User: The target is the glutaredoxin-like protein NrdH from Nocardia: MTAPKITVYGKPACPGCAMTTKRLDALGVPYTYRDITTDPAAYDTVRMLGYQAVPVVVAGDIHFGGGFRNNELKQLASTFHTAPDITALERAAEKYLMGEDAA

The starting design is a 90-residue minibinder: SHLAILFFRLLAKALAKSKDFRKALEKVEDIVLEIIYRKLSKTKDKKEQKRLLKEMDFIHDFAKEMKKMPEPSLEEAEEFFNNNFKDFLQ

The two are predicted to dock like this:
């Protein structure tokens, strides 16, 4: 099983960016860091995704950002290292059953 | 430091409600990280920002060491802290 590539978009003098990378390091999540001030393609990516500020984290189809997002970082780490969150699966199953009982 | 003192006060309260040390530690970690982020968002002082980021490093280092211990008590956690992280008591 191949873990998704995780990219952190940031810039210098960005405390939220620093907190985000420190959190990913502590959670054991490897990532590629791209500096939007020196990498025009990185800047364009952040804007195309609809963000006005860094940090922005992208992992496959998942993205979040605009600041330090501890809850989302923890969820990403859980998906990266282990099976899907059982609680999230339970909520999805309940929503499906409630909406799909008619099917 | 002031944040280290808060960390252990919160940990003691969390353990009073839950005897699962790892769950208590994770909850306190989340709370303290949010406090650090709020302080970082309010300051433009680069020295203060650097200090707050070092406090985040302390929280992560301490949590990492606590995860190596099977089921530590609060007393064991405080003793480990006092013996290994005393610079954050000031």
């Amino acid at each position: 099983m191949t873990a998704p590539k995780i990219t952190v978009y940031g810039k210098p003098a960005c405390p939220g960016c620093a907190m985000t990378t420190k959190r990913l390091d502590a959670l054991g999540v490897p990532y590629t860091y791209r500096d939007i001030t020196t990498d025009p393609a990185a800047y364009d990516t952040v804007r195309m995704l609809g963000y006005q500020a860094v940090p922005v984290v992208v992992a496959g189809d998942i993205h979040f950002g605009g600041g330090f997002r501890n809850n989302e970082l923890k969820q990403l780490a859980s998906t990266f290292h282990t099976a899907p969150d059982i609680t999230a699966l339970e909520r999805a199953a309940e929503k499906y059953l409630m909406g799909e009982d008619a099917a | 430091s002031h944040l280290a003192i808060l960390f252990f006060r919160l940990l003691a309260k969390a353990l009073a409600k839950s005897k699962d040390f790892r769950k208590a530690l994770e909850k306190v970690e989340d709370i303290v990280l949010e406090i650090i982020y709020r302080k970082l968002s309010k300051t433009k002082d680069k020295k203060e920002q650097k200090r707050l980021l070092k406090e985040m490093d302390f929280i992560h280092d301490f949590a990492k060491e606590m995860k190596k211990m099977p089921e530590p008590s609060l007393e064991e956690a405080e003793e480990f802290f006092n013996n290994n992280f005393k610079d954050f008591l000031q």

How does it sit on the target?

Reply: All structures and binding effects here come from computer prediction, with nothing measured in a laboratory. The binder lays helices 2 and 3 against a largely helical patch. Its E29, D30 and D57 form salt bridges with the target's R23, K74 and K22, while its L33, I36, Y37, L40, Q49, L53, M56 and H60 cover a surface including the target's P15, M19, R23 and F68.

User: What does E29D/M56Y do to the binder?

Reply: Predicted binding is far weaker, and no reliable pose emerges. E29 pairs with the target's R23, and M56 nestles against the target's M19, K22, R23 and F68. Aspartate may fall short, or tyrosine may be too bulky.

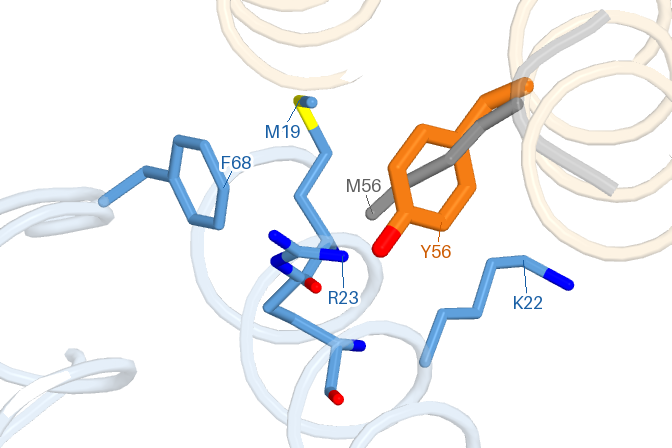
M56Y overlaid on the earlier pose by the target's M19, K22, R23 and F68, with the old side chain gray, the new orange and target residues blue. Here and below, any dashes link polar atoms that lie close in one sampled model; some don't hold up in repeat predictions, and the text doesn't count them.

User: And E26D/E29L?

Reply: It ranks worse than the start. Leucine cannot keep E29's salt bridge and only grazes the target's R23. The binder's position 26 makes no lasting contact either way, so the missing charge pair is the likelier cause.

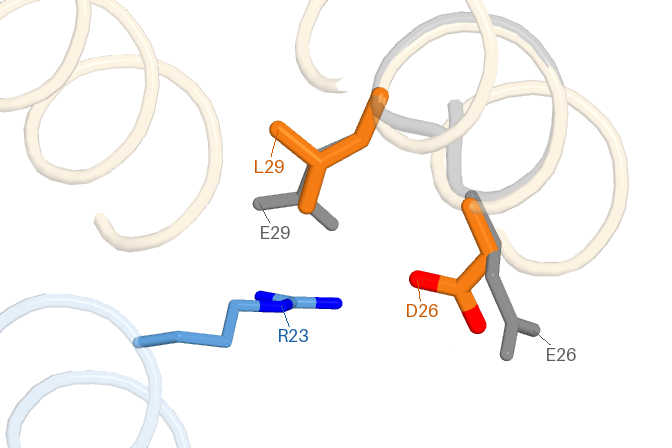
E26D/E29L near the target's R23, with the old binder overlaid on the new pose.

User: What about E29D/Y37F?

Reply: Computed binding goes down sharply, leaving the pose uncertain. Y37 lies against the target's M19, G67 and F68 and hydrogen-bonds to that F68's backbone. Phenylalanine lacks the necessary hydroxyl, though the shortened acid at 29 could also be responsible.

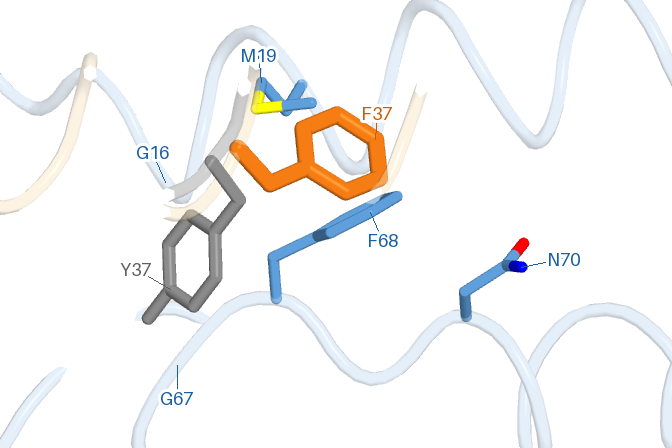
Y37F overlaid on the earlier pose by the target's M19, G67 and F68.

User: How does H60L/A77P fare?

Reply: Predicted affinity is essentially unchanged, so the start remains the current lead. H60 hydrogen-bonds to the target's R23; leucine gives that up and rests on the target's K22 and A26. Position 77, in binder helix 4, has no regular target contact.

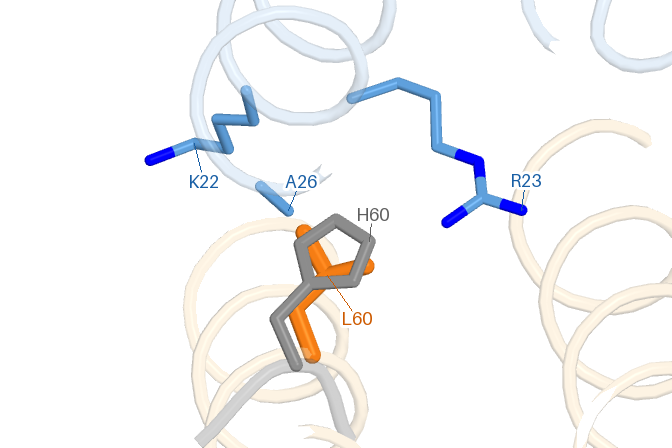
H60L beside the target's K22, R23 and A26.

User: And Q49I/M56V?

Reply: This is a large predicted loss, without a dependable pose. Q49 touches the target's P15, while M56 reaches across to the target's M19 and F68. Short, branched valine may leave a hollow there and is less suited to a helix.

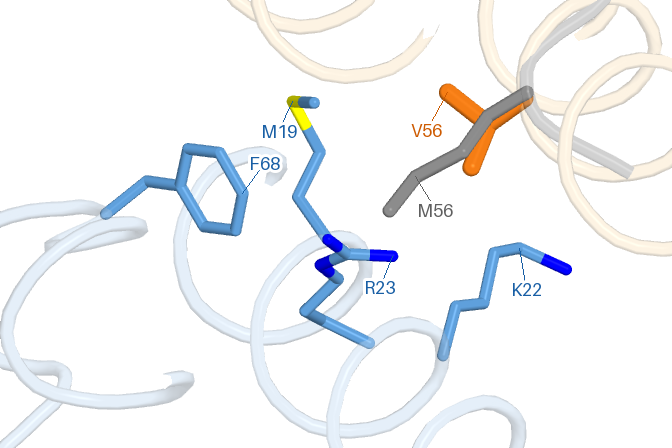
M56V overlaid on the earlier pose by the target's M19, K22, R23 and F68.

User: What happens with H60L/Q90N?

Reply: It ranks better and becomes the current lead. L60 now lies against the target's K22, R23 and A26; lysine and arginine have carbon stems that can suit a nonpolar partner. The binder's terminal residue 90 makes no stable contact. Since H60L/A77P is neutral, either that proline offsets leucine's benefit or Q90N contributes indirectly.

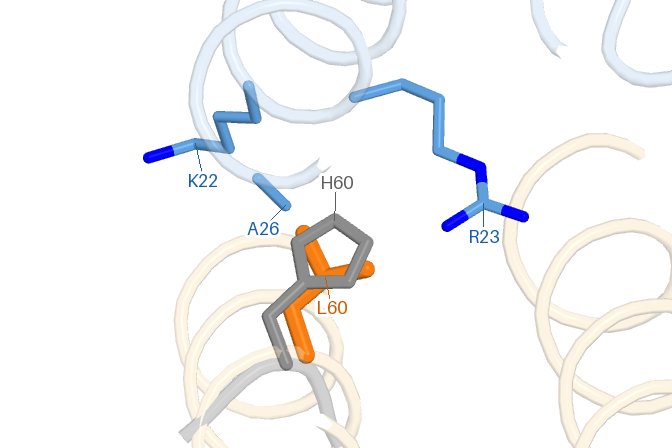
H60L with the target's K22, R23 and A26.

User: Next, R22N/L40T?

Reply: Computed binding holds level, and neither replacement is kept. The binder's position 22 is off the interface. Threonine at 40 keeps leucine's contact with the target's P15 but loses M19. A new salt bridge from binder E26 to target K74 may compensate.

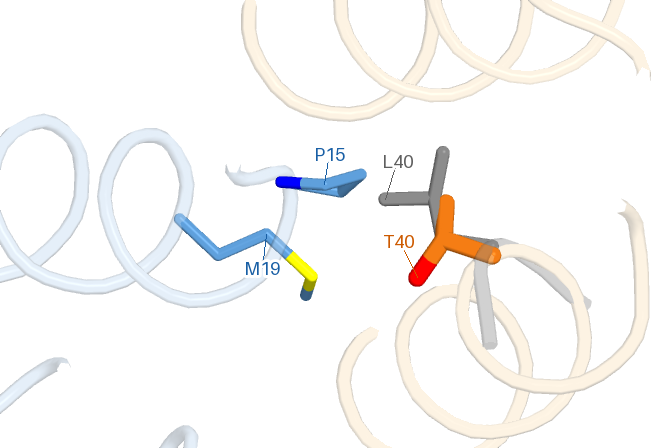
L40T near the target's P15 and M19.

User: What of D30E/Y37H?

Reply: Predicted affinity falls steeply, and the binder cannot be placed reliably. D30 bridges the target's R23 and K74 and hydrogen-bonds to its N70. Glutamate keeps the charge but may overshoot, while histidine probably cannot match Y37's reach to the target backbone.

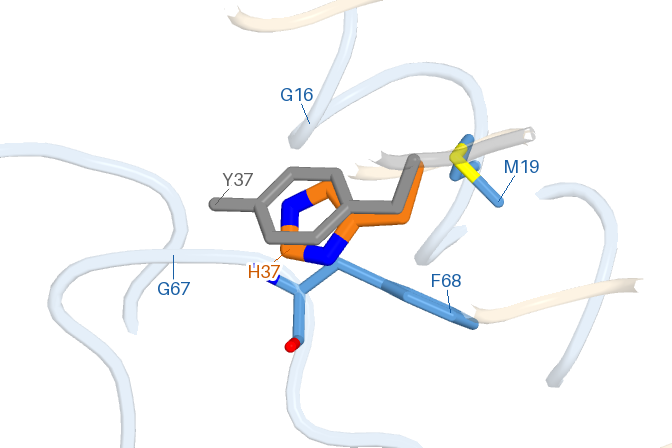
Y37H overlaid on the earlier pose by the target's M19, G67 and F68.

User: And M56Y/L60D?

Reply: The mutant ranks far worse, with no trustworthy pose. Both original residues lie along the target's K22 and R23. Aspartate complements their charge but offers little nonpolar surface, and tyrosine may again crowd position 56.

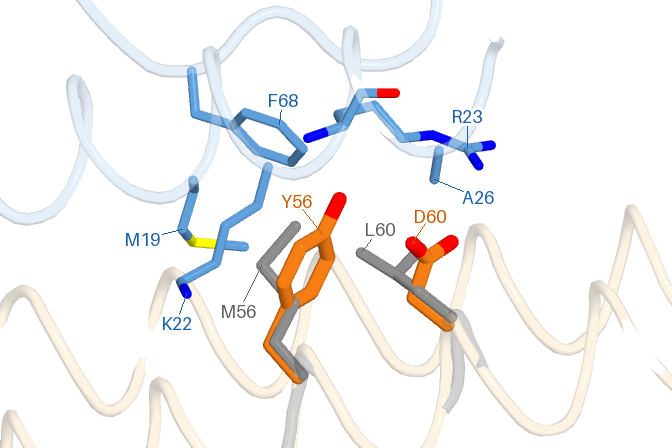
M56Y/L60D overlaid on the earlier pose by the target's M19, K22, R23, A26 and F68.

User: How about I31E/E71N?

Reply: Predicted binding is stronger, and this becomes the current lead. Neither position 31, in binder helix 2, nor 71, in a binder loop, holds a target contact before or after, so the contacts leave the gain unexplained.

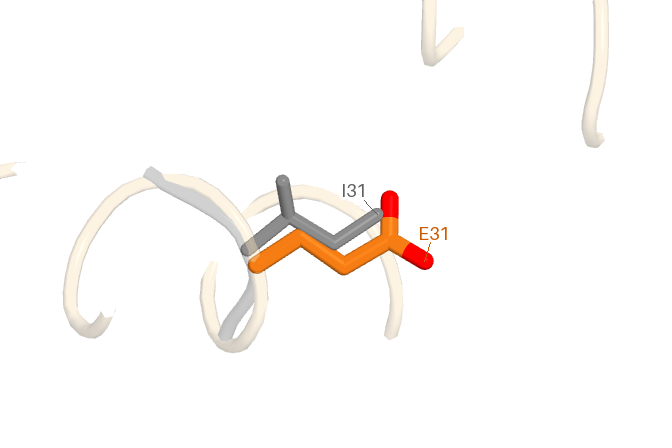
I31E, with no target residue near enough to draw.

User: What does L33F/D57H do?

Reply: Computed binding goes down. Phenylalanine spreads beyond leucine's contact with the target's R23 onto its K22, A26 and F68. Histidine still touches that K22 but loses D57's salt bridge. New hydrogen bonds reach the target's N70 and A26, yet binder E29 loses its salt bridge and Y37 its backbone hydrogen bond. The added contacts apparently cannot make up for those lost.

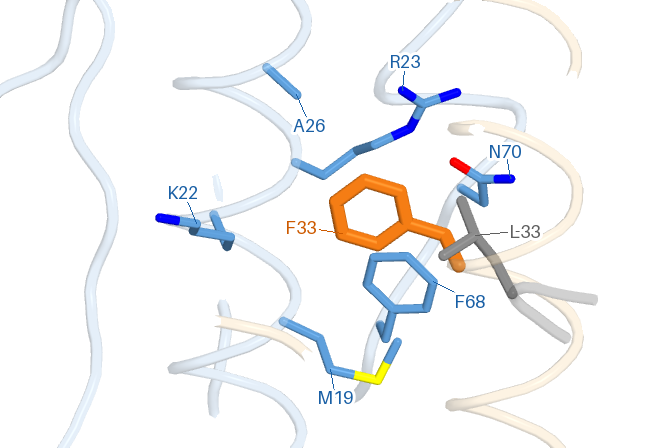
L33F among the target's K22, R23, A26 and F68.

User: And D30S/L33Q?

Reply: A large predicted loss follows, with the pose unresolved. Serine removes the charge facing the target's R23 and K74, and glutamine puts a polar group where L33 leans on that arginine. Either could be costly.

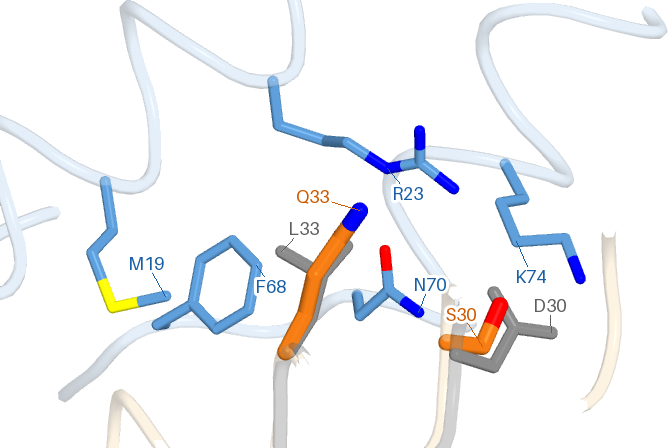
D30S/L33Q overlaid on the earlier pose by the target's R23, N70 and K74.

User: What about M56F/L60I?

Reply: It ranks worse than the current lead. Position 56 trades the target's R23 for F68, and position 60 trades the target's A26 for R23. Binder L53 shifts its contacts and D61 pairs with target K22, but binder I36 and Q49 lose the target's M19 and P15, respectively. The stiffer side chains may unsettle the surrounding fit.

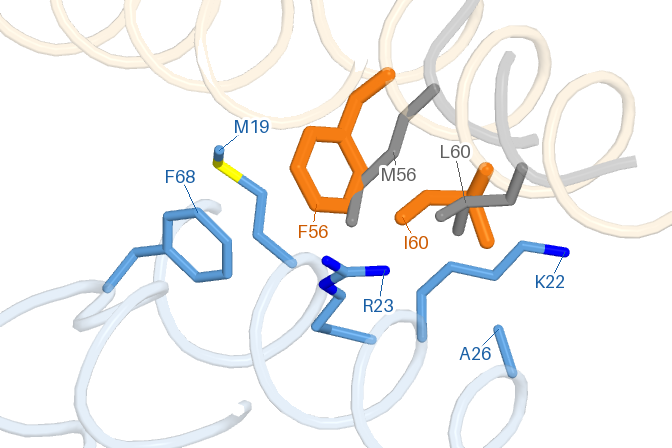
M56F/L60I beside the target's M19, K22, R23, A26 and F68.

User: How does R38E/R51H compare?

Reply: Predicted affinity stays about the same, and the current lead stands. Neither binder position engages the target, although Q49 loses contact with the target's P15. Making these sites less positive brings no evident benefit, even opposite a basic patch.

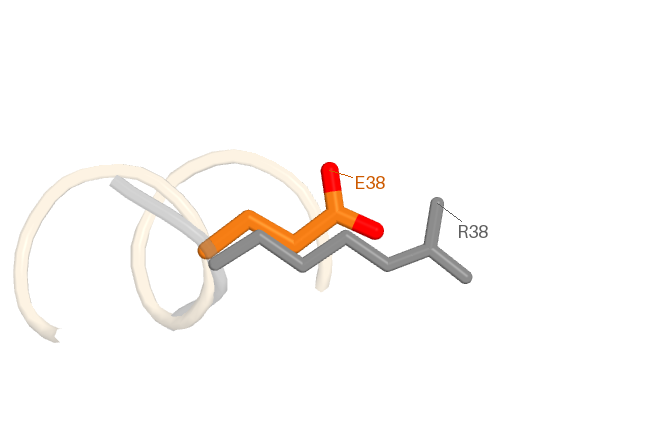
R38E, with no target residue within drawing range.

User: And Y37I/D57Y?

Reply: Predicted binding is much weaker, and no clear pose remains. Isoleucine has neither Y37's ring nor its hydroxyl for the target's G67–F68 loop, and tyrosine cannot replace D57's salt bridge to the target's K22.

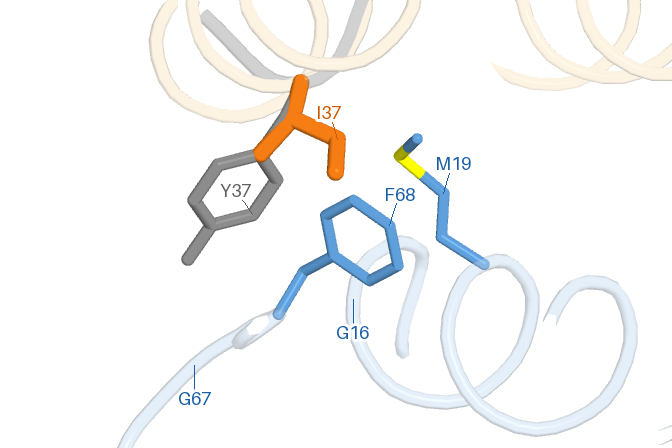
Y37I overlaid on the earlier pose by the target's M19, G67 and F68.

User: What comes of D30N/L53Q?

Reply: Computed binding drops a long way, with no reliable placement. Asparagine keeps D30's shape without the charge for the target's R23 and K74. Glutamine makes L53's contact with the target's A18 and K22 more polar. Their effects cannot be separated.

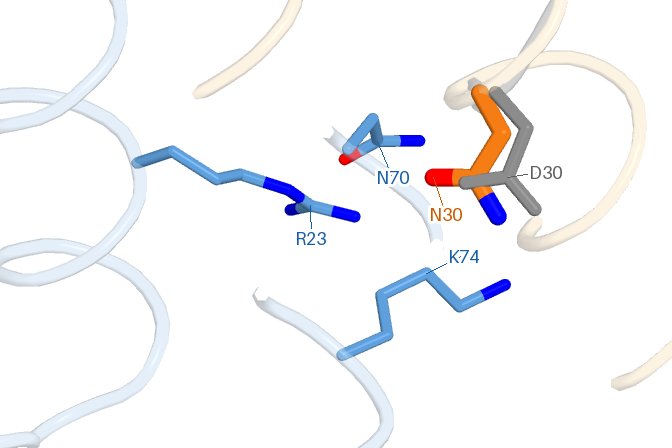
D30N overlaid on the earlier pose by the target's R23, N70 and K74.

User: And D30Y/Y37L?

Reply: This ranks far worse and yields no convincing pose. A bulky neutral ring replaces the acid facing the target's R23 and K74, while leucine cannot hydrogen-bond to the target's F68 backbone as Y37 does.

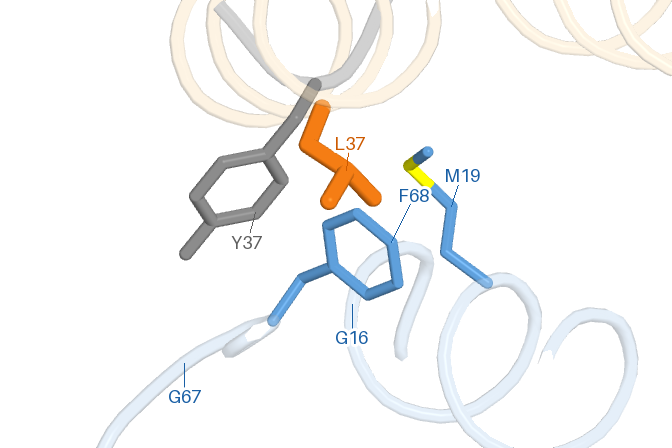
Y37L overlaid on the earlier pose by the target's M19, G67 and F68.

User: What about Q49I/F88Y?

Reply: Predicted affinity rises, making this the current lead. Isoleucine keeps the contact with the target's P15, plausibly suiting its nonpolar ring, and binder M56 regains contact with the target's F68. Position 88, in binder helix 4, stays off the interface but may contribute. Since I49 is tolerated here, valine looks the likelier problem in Q49I/M56V.

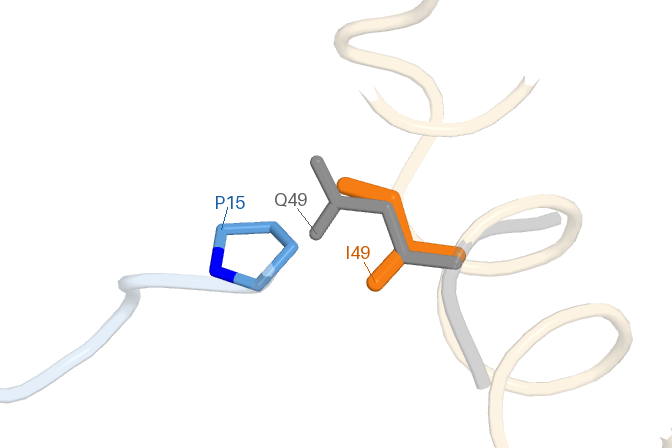
Q49I against the target's P15.

User: And E29K/L60F?

Reply: The predicted loss is large, and the pose is uncertain. Lysine puts a positive charge where E29 pairs with the target's R23, and phenylalanine may overfill L60's place against the target's K22, R23 and A26.

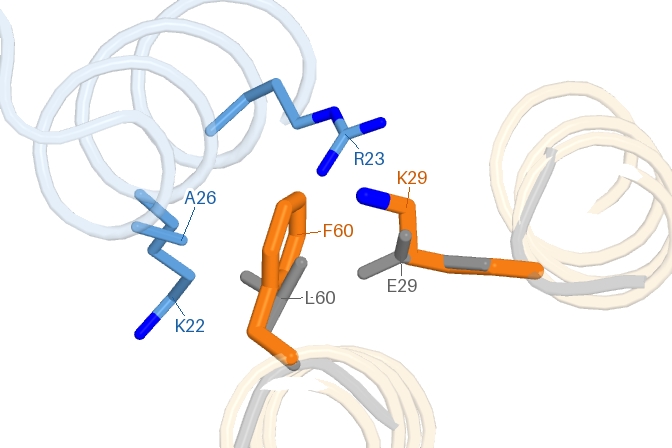
E29K/L60F overlaid on the earlier pose by the target's K22, R23 and A26.

User: Which design is best overall?

Reply: The one carrying I31E/Q49I/H60L/E71N/F88Y/Q90N, which ranks far better than the start and has a confidently predicted interface: SHLAILFFRLLAKALAKSKDFRKALEKVEDEVLEIIYRKLSKTKDKKEIKRLLKEMDFILDFAKEMKKMPNPSLEEAEEFFNNNFKDYLN

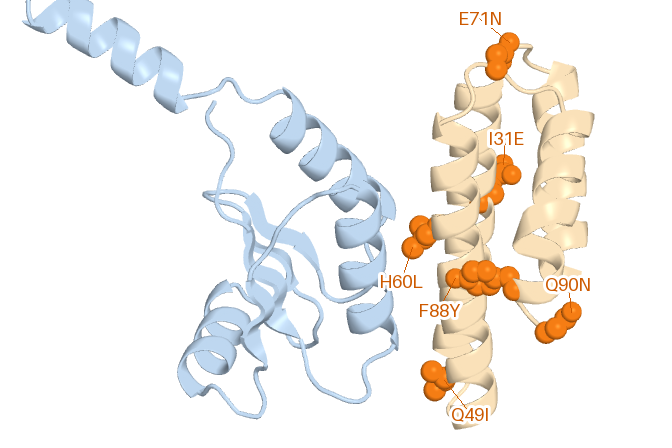
The final complex, with the target pale blue, the binder pale orange and side chains differing from the start as orange spheres.

User: So what does this target want from a binder?

Reply: The predictions favor acids placed against its basic residues: binder E29 for target R23, D30 for target R23 and K74, and D57 for target K22. They also favor binder Y37, whose ring covers the target's M19 and G67–F68 loop while its hydroxyl reaches the backbone.

Between these, they favor moderately sized nonpolar side chains: flexible M56 in the middle, L33 and L60 along the target's R23, I36 and L40 on its M19, L53 by its A18, and I49 on its P15. Binder position 40 also tolerates threonine.

Replacements come in pairs, so individual blame is uncertain. Still, the predictions argue against removing or resizing those acids, replacing Y37, shortening M56, putting aromatic rings at 33, 56 or 60, or making 33 and 53 polar.